Q: The target is a YopX protein domain-containing protein from Sulfurimonas sp., with this sequence: MNKELLLNRIQTPDGTFICSRSINDLEEYTDKNGQHYGVEGGLAYQKVLYDKNDYVDASIYTTDDFNTIRENIVWETYGIDGDDELKYVKIKDLELDHIENILILPFLSKTIEEILLSEIKFRK

The starting binder is a nanobody: DVQLVESGGGSVQAGGSLRLSCAASGRTLSNLIMAWFRQAPGKEREFVVAIDLGDGETSYADSVKGRFTISVDNAKDTVYLQMNSLKPEDTAVYYCAAADRSNLFSREFQYWGLGTQVTVSS

Backbone model:
């Protein structure tokens, strides 16, 4: 199985997760003690800003346990009518008919296709 | 904030041709995926063709390959669907749709036109 990055994420010492969801997405966090954290690069690269020794790499890959994948990887949607704010729906929480609609989208990546098919199989 | 207006629908005899247009307007977006879907009475909406405007890649449904061609005029923000060798089975309302590119996990079509009727007579 090819190892591919699915979520570029770190965990700070206070248990906070921060992630980068696109190449230009920089997420920063400052904790109660004034310590700064940052992560960027989406799926293109992994860069930790303020790279002190107190963070943990919490990235998720295709090779991780599927319970971890389905619980933490999200599908971004603007609703069935396209009329709403961006929503993040965990793979495990997608309705079956929604999964089936995603699977027929043009230009769907093979990695996403495999994850969604695995979710269908997992529910059986 | 993206509006899509289809035109070019109509009636034609089997074996004929039609050209549909979809004009896009609204906020400036650098890249879209644009597509045509169709829906016949009593049937679910089905995918026809898509084009990734960022790199020009196309994807056609098997039922239309070799008969339909998608093209784009970037200067007019308009996508065309050339439909040749039309069959009665192609009778449907044709919808133009667009999706913003974001990341691997978001390629759903958010913007839809009102549709244009295509009727193919035997």
């Amino acid at each position: 199985m090819n190892k591919e990055l699915l979520l570029n994420r770190i965990q700070t010492p206070d248990g906070t997760f921060i992630c980068s969801r696109s190449i230009n997405d920089l997420e920063e966090y400052t904790d109660k003690n004034g310590q700064h954290y940052g992560v960027e690069g989406g799926l293109a690269y992994q860069k930790v800003l303020y790279d002190k020794n107190d963070y943990v790499d919490a990235s998720i890959y295709t090779t991780d346990d599927f319970n971890t994948i389905r619980e933490n990887i999200v599908w971004e949607t603007y609703g069935i009518d396209g009329d709403d704010e961006l929503k993040y729906v965990k793979i495990k929480d997608l309705e079956l008919d929604h999964i089936e609609n995603i699977l027929i989208l043009p230009f769907l990546s093979k990695t996403i296709e495999e994850i969604l098919l695995s979710e269908i199989k997992f529910r059986k | 904030d993206v509006q899509l207006v289809e035109s070019g629908g109509g009636s034609v005899q089997a074996g004929g041709s039609l050209r549909l247009s979809c004009a896009a307007s609204g906020r400036t977006l650098s890249n879209l995926i644009m597509a045509w879907f169709r829906q016949a009475p009593g049937k679910e909406r089905e995918f026809v063709v898509a084009i990734d405007l960022g790199d020009g890649e196309t994807s056609y449904a098997d039922s239309v390959k070799g008969r339909f061609t998608i093209s784009v005029d970037n200067a007019k923000d308009t996508v065309y669907l050339q439909m040749n060798s039309l069959k009665p089975e192609d009778t449907a309302v044709y919808y133009c749709a667009a999706a913003d590119r974001s990341n691997l996990f978001s390629r759903e079509f958010q913007y839809w036109g009102l549709g244009t009727q295509v009727t193919v007579s035997s």

How does it sit?

A: Mostly through CDR3. Numbering runs sequentially along each chain, without an antibody scheme. The binder's L104 and F105 lie against a hydrophobic patch formed by the target's L43, I73, W75 and I112. Its N103, S106, E108 and F105 backbone hydrogen-bond along the target's W75–T77 strand, and Q110 rests against target Y78. Nearby, the binder's I33, F47, F109 and CDR2 gather around the target's L105–F107 loop. All structures and changes in binding here are computed, not measured.

Q: Is the variant with binder substitutions S106V and F109Y an improvement or a regression over the starting design, our reference?

A: A predicted regression. In CDR3, S106 hydrogen-bonds to the backbone of target E76, and F109 lies against target L105 and P106. Valine lacks serine's hydroxyl, while tyrosine brings one to a nonpolar contact. Either could hurt, but the variant cannot be placed reliably.

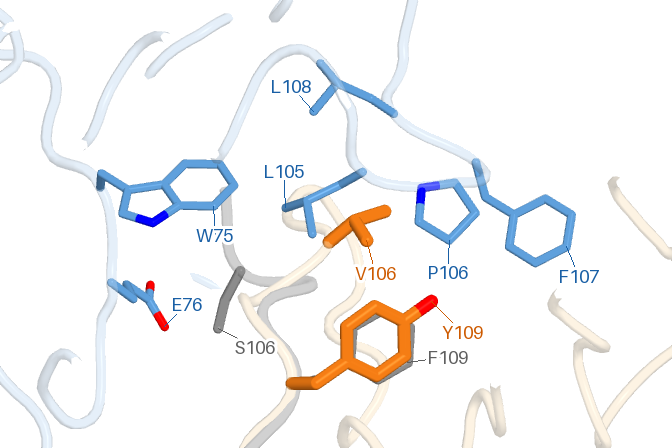
S106V and F109Y laid onto the earlier pose near target E76, L105 and P106, with old side chains gray, new ones orange and target residues blue. The close-ups each come from a single predicted structure, whose polar contacts are dashed; some don't hold up in repeat predictions, and the text doesn't count them.

Q: Is binding worse or better with S106F alone?

A: Neither; it is predicted to be about unchanged. Phenylalanine cannot make serine's side-chain hydrogen bond to target E76, and the variant's pose is uncertain, so the contacts do not explain the tie. The reference stays.

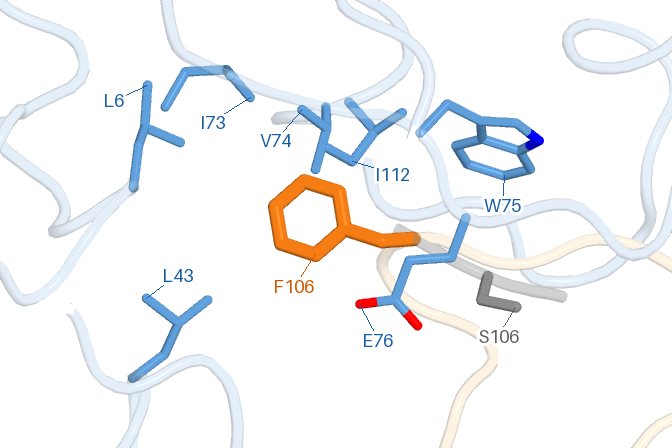
S106F near target V74, W75 and E76.

Q: Compare the L104P, F105L and R107Q variant with the reference: which binds more tightly?

A: The variant is predicted to, by a wide margin, and it becomes the reference. In CDR3, P104 keeps leucine's contact with target L43 but gives up I112. Binder L105 meets target I73, W75 and I112 as phenylalanine did, and retains the backbone hydrogen bond with E76. Q107, like the arginine, only grazes the target. Proline may stiffen the loop and leucine may fit the patch more easily, but the credit cannot be divided.

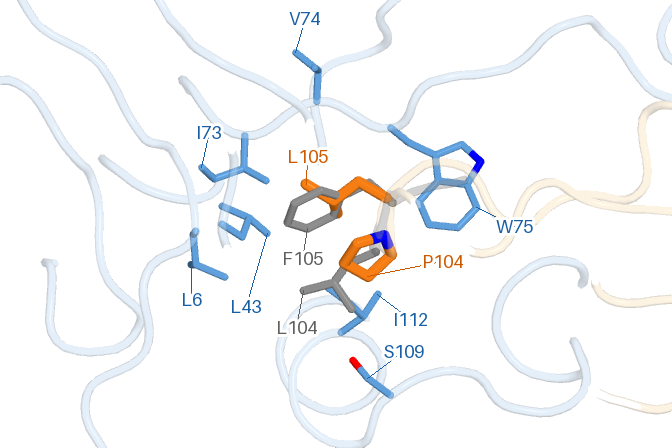
F105L and L104P among target L43, I73, W75 and I112.

Q: Do A50L and N103H make an improvement or a regression?

A: A large regression in the prediction, with no dependable pose. A50 in CDR2 sits against target P106 and F107, where leucine may be too bulky. N103 in CDR3 hydrogen-bonds to target E76, and histidine may not reproduce that geometry.

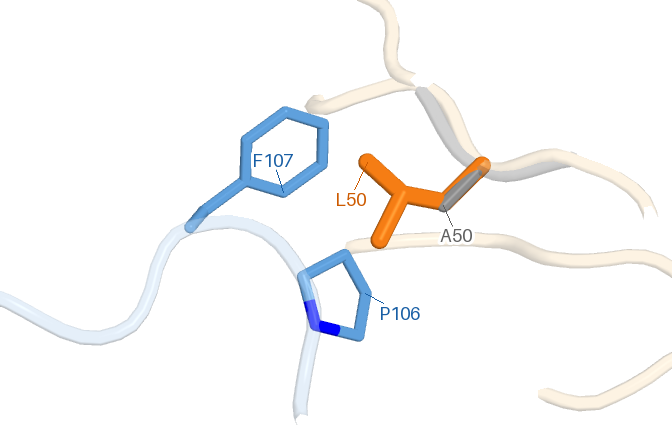
A50L laid onto the earlier pose beside target P106 and F107.

Q: Is binding worse or better with N103S, L105F and Q107Y?

A: Worse, as modelled, and the pose shifts. The shorter S103 loses the hydrogen bond to target E76. Binder F105 meets target L6, L43 and I112, leaving I73, W75 and the backbone bond with E76. Binder Y107 gains contact with target L105 and a hydrogen bond to the P106 backbone, and binder S106 now touches target W75. These gains apparently do not repay the loosened hold on the strand.

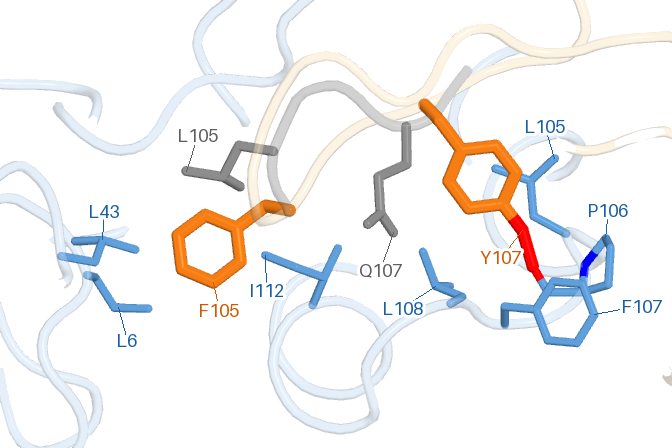
L105F and Q107Y near target L6, L43, L105, P106 and I112.

Q: Which binds more tightly, the T58Y and E108L variant or the reference?

A: The reference is expected to, by far, and the variant's placement is unresolved. T58 in CDR2 only brushes target F107, whereas E108 in CDR3 hydrogen-bonds to target W75, T77 and H98. Leucine cannot accept those bonds, making it the likelier cause, though it is not tested alone.

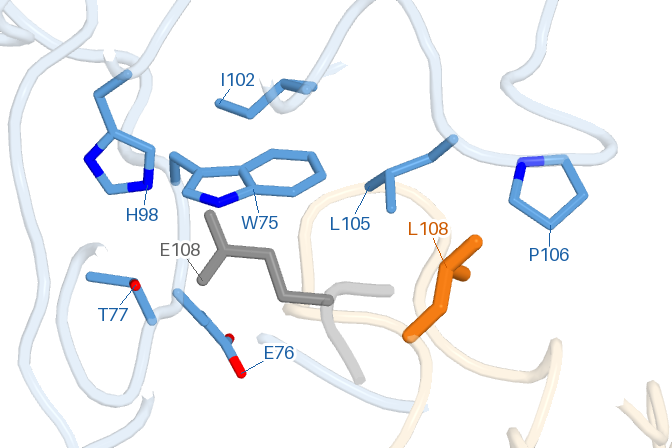
E108L near target W75, T77 and H98.

Q: Is the N103Y and Q110M variant an improvement or a regression?

A: A large predicted regression, without a trustworthy pose. Tyrosine is much bigger than the asparagine that bonds to target E76, and methionine removes the polar amide next to target Y78. The two CDR3 changes cannot be separated.

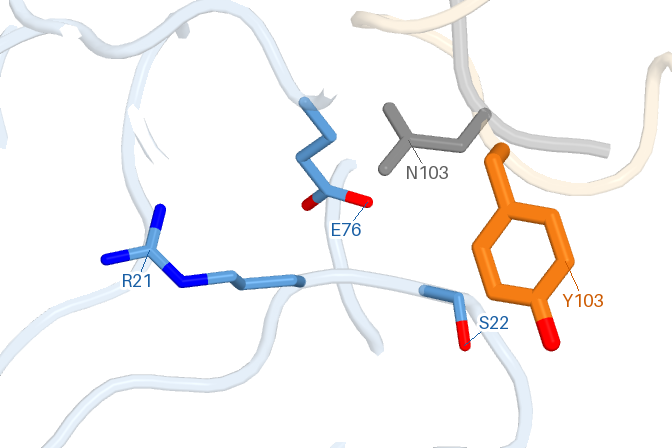
N103Y near target R21, S22 and E76.

Q: Is binding worse or better with S59Y and F109L?

A: Much worse, by the prediction. Y59 in CDR2 adds target P106 to serine's contact with F107, while binder L109 trades target L105 and P106 for F107. Binder Q107 gains a hydrogen bond to the backbone of target S109. However, binder A50 loses target P106, and D52 and E57 lose F107, suggesting that the new side chains unseat this loop from CDR2.

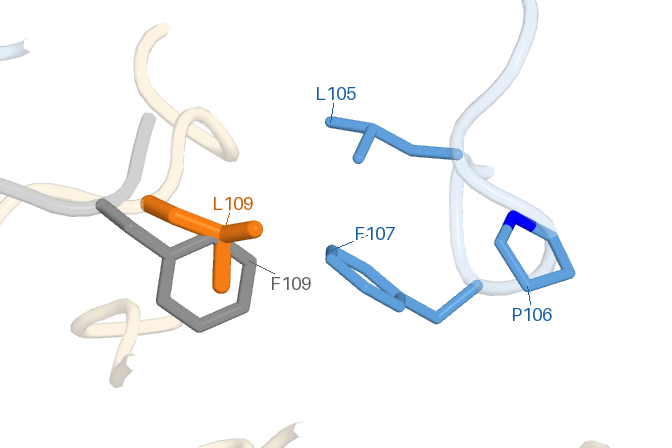
F109L beside target L105, P106 and F107.

Q: Compare the L105V variant with the reference: which binds more tightly?

A: The reference, by a large computed margin. Binder L105 reaches target I73, W75 and I112. Valine is also hydrophobic, but it is shorter and branches next to the backbone, so it probably fills the patch poorly. No reliable pose is available to confirm that.

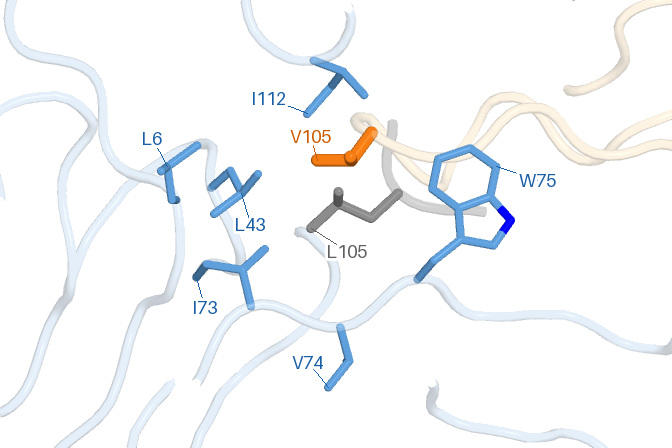
L105V laid onto the earlier pose among target I73, W75 and I112.

Q: Is P104F an improvement or a regression?

A: A large regression is predicted, and the pose becomes uncertain. P104 rests against target L43. Phenylalanine adds bulk and removes proline's backbone restraint, and either might disturb the neighbouring binder L105.

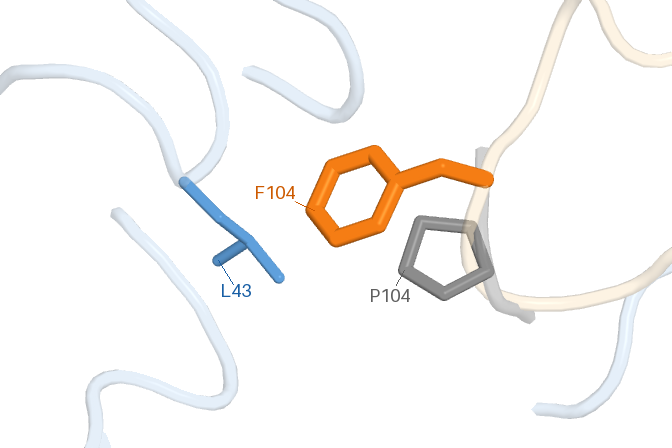
P104F beside target L43.

Q: Is binding worse or better with T58R?

A: Neither; predicted binding is about the same. Arginine, like threonine, only skims target F107, so its length and charge seem to find no partner. It is not kept.

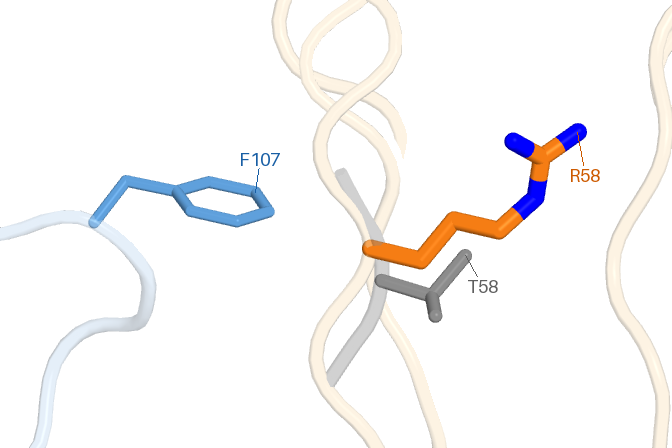
T58R near target F107.

Q: Which binds more tightly, the S59N variant or the reference?

A: The variant, as modelled, and it becomes the reference. Serine touches target F107. Asparagine keeps that contact, reaches P106 and hydrogen-bonds to its backbone. Proline's carbonyl is an acceptor, and the slightly longer amide side chain appears well placed to donate to it.

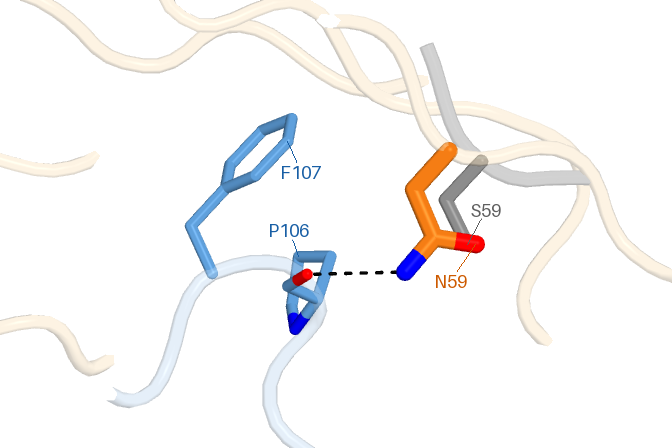
S59N beside target P106 and F107.

Q: Are A50G and Q110R together an improvement or a regression?

A: A predicted improvement, and both are carried forward. G50 gives up alanine's contact with target P106 and only grazes F107. R110 still lies against target Y78 and adds a hydrogen bond to it. Elsewhere, binder S102 gains a backbone hydrogen bond with target I23, and binder N103 meets target S22. CDR3 seems to settle more fully, though neither substitution is isolated.

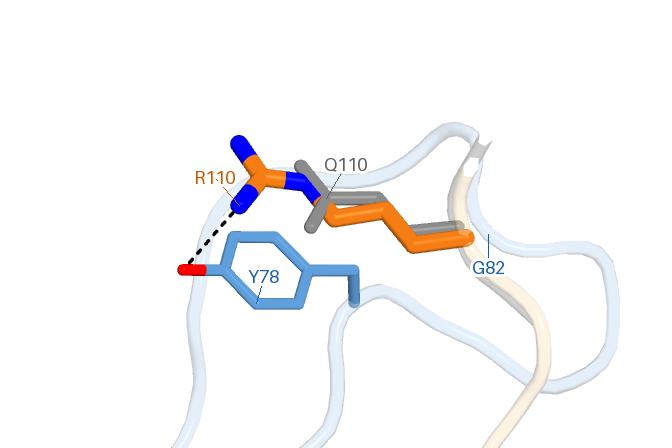
Q110R near target Y78 and G82.

Q: Is binding worse or better with P104G and E108N?

A: Far worse in the prediction, with no clear placement. Glycine removes the ring touching target L43 and makes the loop more flexible. Asparagine is shorter than glutamate and uncharged, so it may fall short of target W75, T77 and H98.

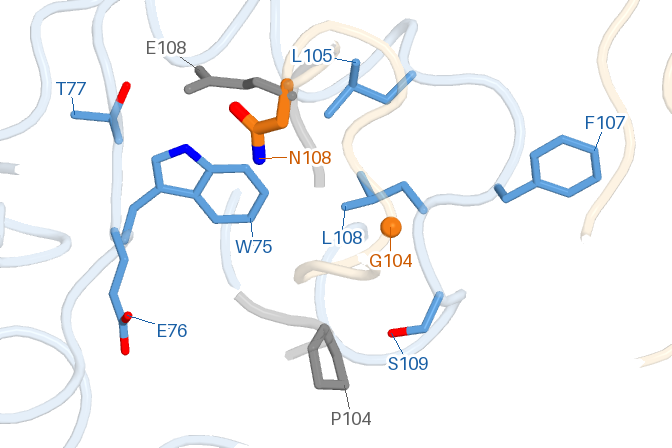
E108N and P104G laid onto the earlier pose near target W75, E76 and T77.

Q: Compare the I33R, I51V and D52T variant with the reference: which binds more tightly?

A: The reference is strongly favored in the prediction, and the variant has no settled pose. I33 in CDR1 and D52 in CDR2 lie against target F107, which I51 only brushes. Replacing isoleucine with a long, charged arginine could disrupt the ring's seat, but the other changes may contribute.

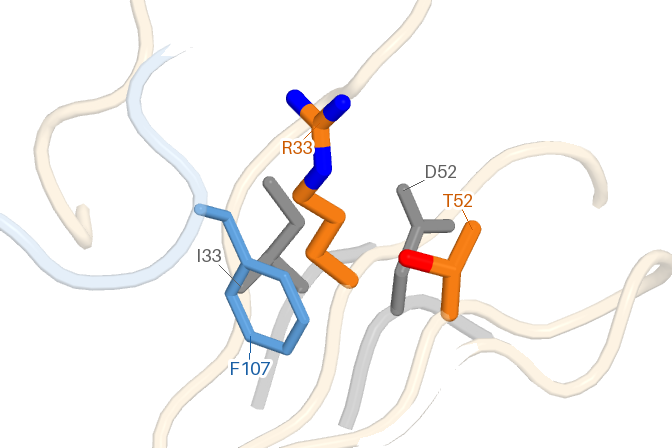
I33R and D52T around target F107.

Q: Is the P104G and R110K variant an improvement or a regression?

A: A large computed regression, and its pose is doubtful. Lysine keeps the charge but lacks arginine's flat guanidinium group for engaging target Y78. Both variants with glycine at 104 fare badly, so losing the proline beside target L43 may be enough, although each carries another change.

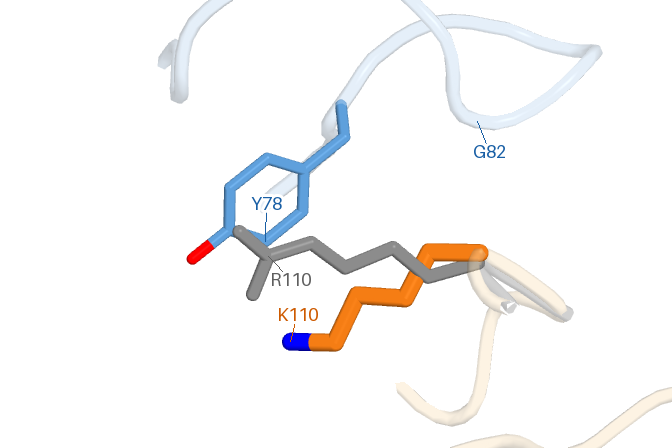
R110K laid onto the earlier pose near target Y78 and G82.

Q: Is binding worse or better with N59S, D100L and L105F?

A: It is predicted to be much worse, with no credible pose. N59S restores the serine that did not bond to target P106, and D100 in CDR3 has no steady target contact. Phenylalanine at binder position 105 reached target I73, W75 and I112 in the starting design, so it can fit, though perhaps less well beside P104. No single cause stands out.

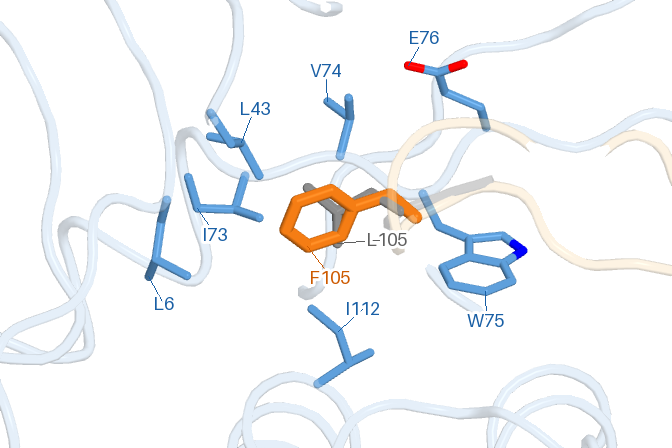
L105F among target L43, I73, W75 and I112.

Q: Which binds more tightly, the I51V and S106T variant or the reference?

A: The reference, by a wide predicted margin. V51 grazes target F107 as isoleucine does, and T106 keeps serine's contact and hydrogen bond with target E76. What disappears is the backbone bond between binder S102 and target I23. A subtle loop displacement is possible, but the local contacts hardly explain so large a drop.

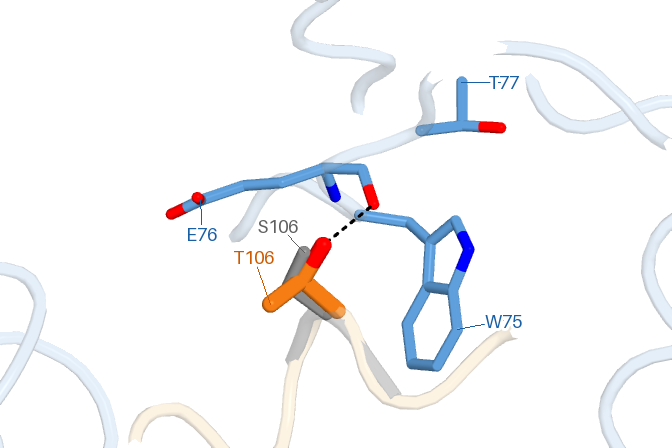
S106T beside target W75, E76 and T77.

Q: Which design is best overall?

A: The one carrying A50G, S59N, L104P, F105L, R107Q and Q110R: DVQLVESGGGSVQAGGSLRLSCAASGRTLSNLIMAWFRQAPGKEREFVVGIDLGDGETNYADSVKGRFTISVDNAKDTVYLQMNSLKPEDTAVYYCAAADRSNPLSQEFRYWGLGTQVTVSS

It is predicted to bind far better than the start, with a confidently modelled interface. That model also shows binder framework residue R45 in a salt bridge with target D81, and binder N103 bonding to the backbone of target R21.

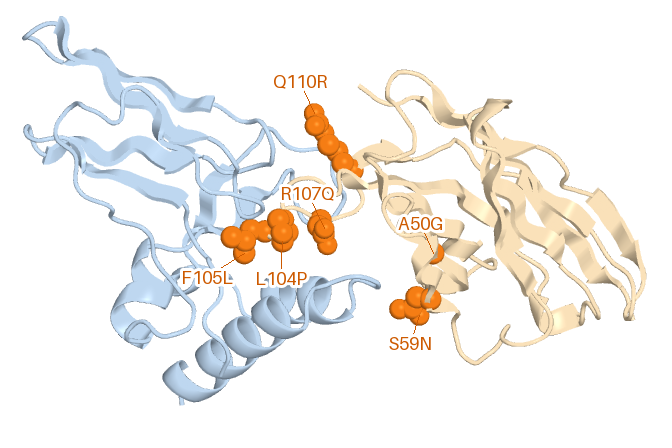
The whole final complex, with the target pale blue, the binder pale orange and side chains that differ from the start as orange spheres.

Q: What does this target want from a binder?

A: The predictions favor a CDR3 that covers the hydrophobic patch while hydrogen-bonding along the adjoining strand. That means proline at 104 against target L43, and leucine at 105 against target I73, W75 and I112. Around them, the best design has small polar N103 and S106 for target E76, glutamate at 108 for target W75, T77 and H98, and arginine at 110 for target Y78.

At the target's P106–F107 loop, they favor asparagine at binder position 59 to bond to the backbone, with the binder's I33, F47, D52, E57 and F109 supplying close contact and a small residue at 50. Arginine at 58 makes little difference.

The clearest things to avoid are valine at 105 and phenylalanine at 104, each strongly disfavored on its own. Variants that put glycine at 104, replace N103 or E108, or add bulk around target F107 are also predicted to bind worse, though those changes only appear in combinations.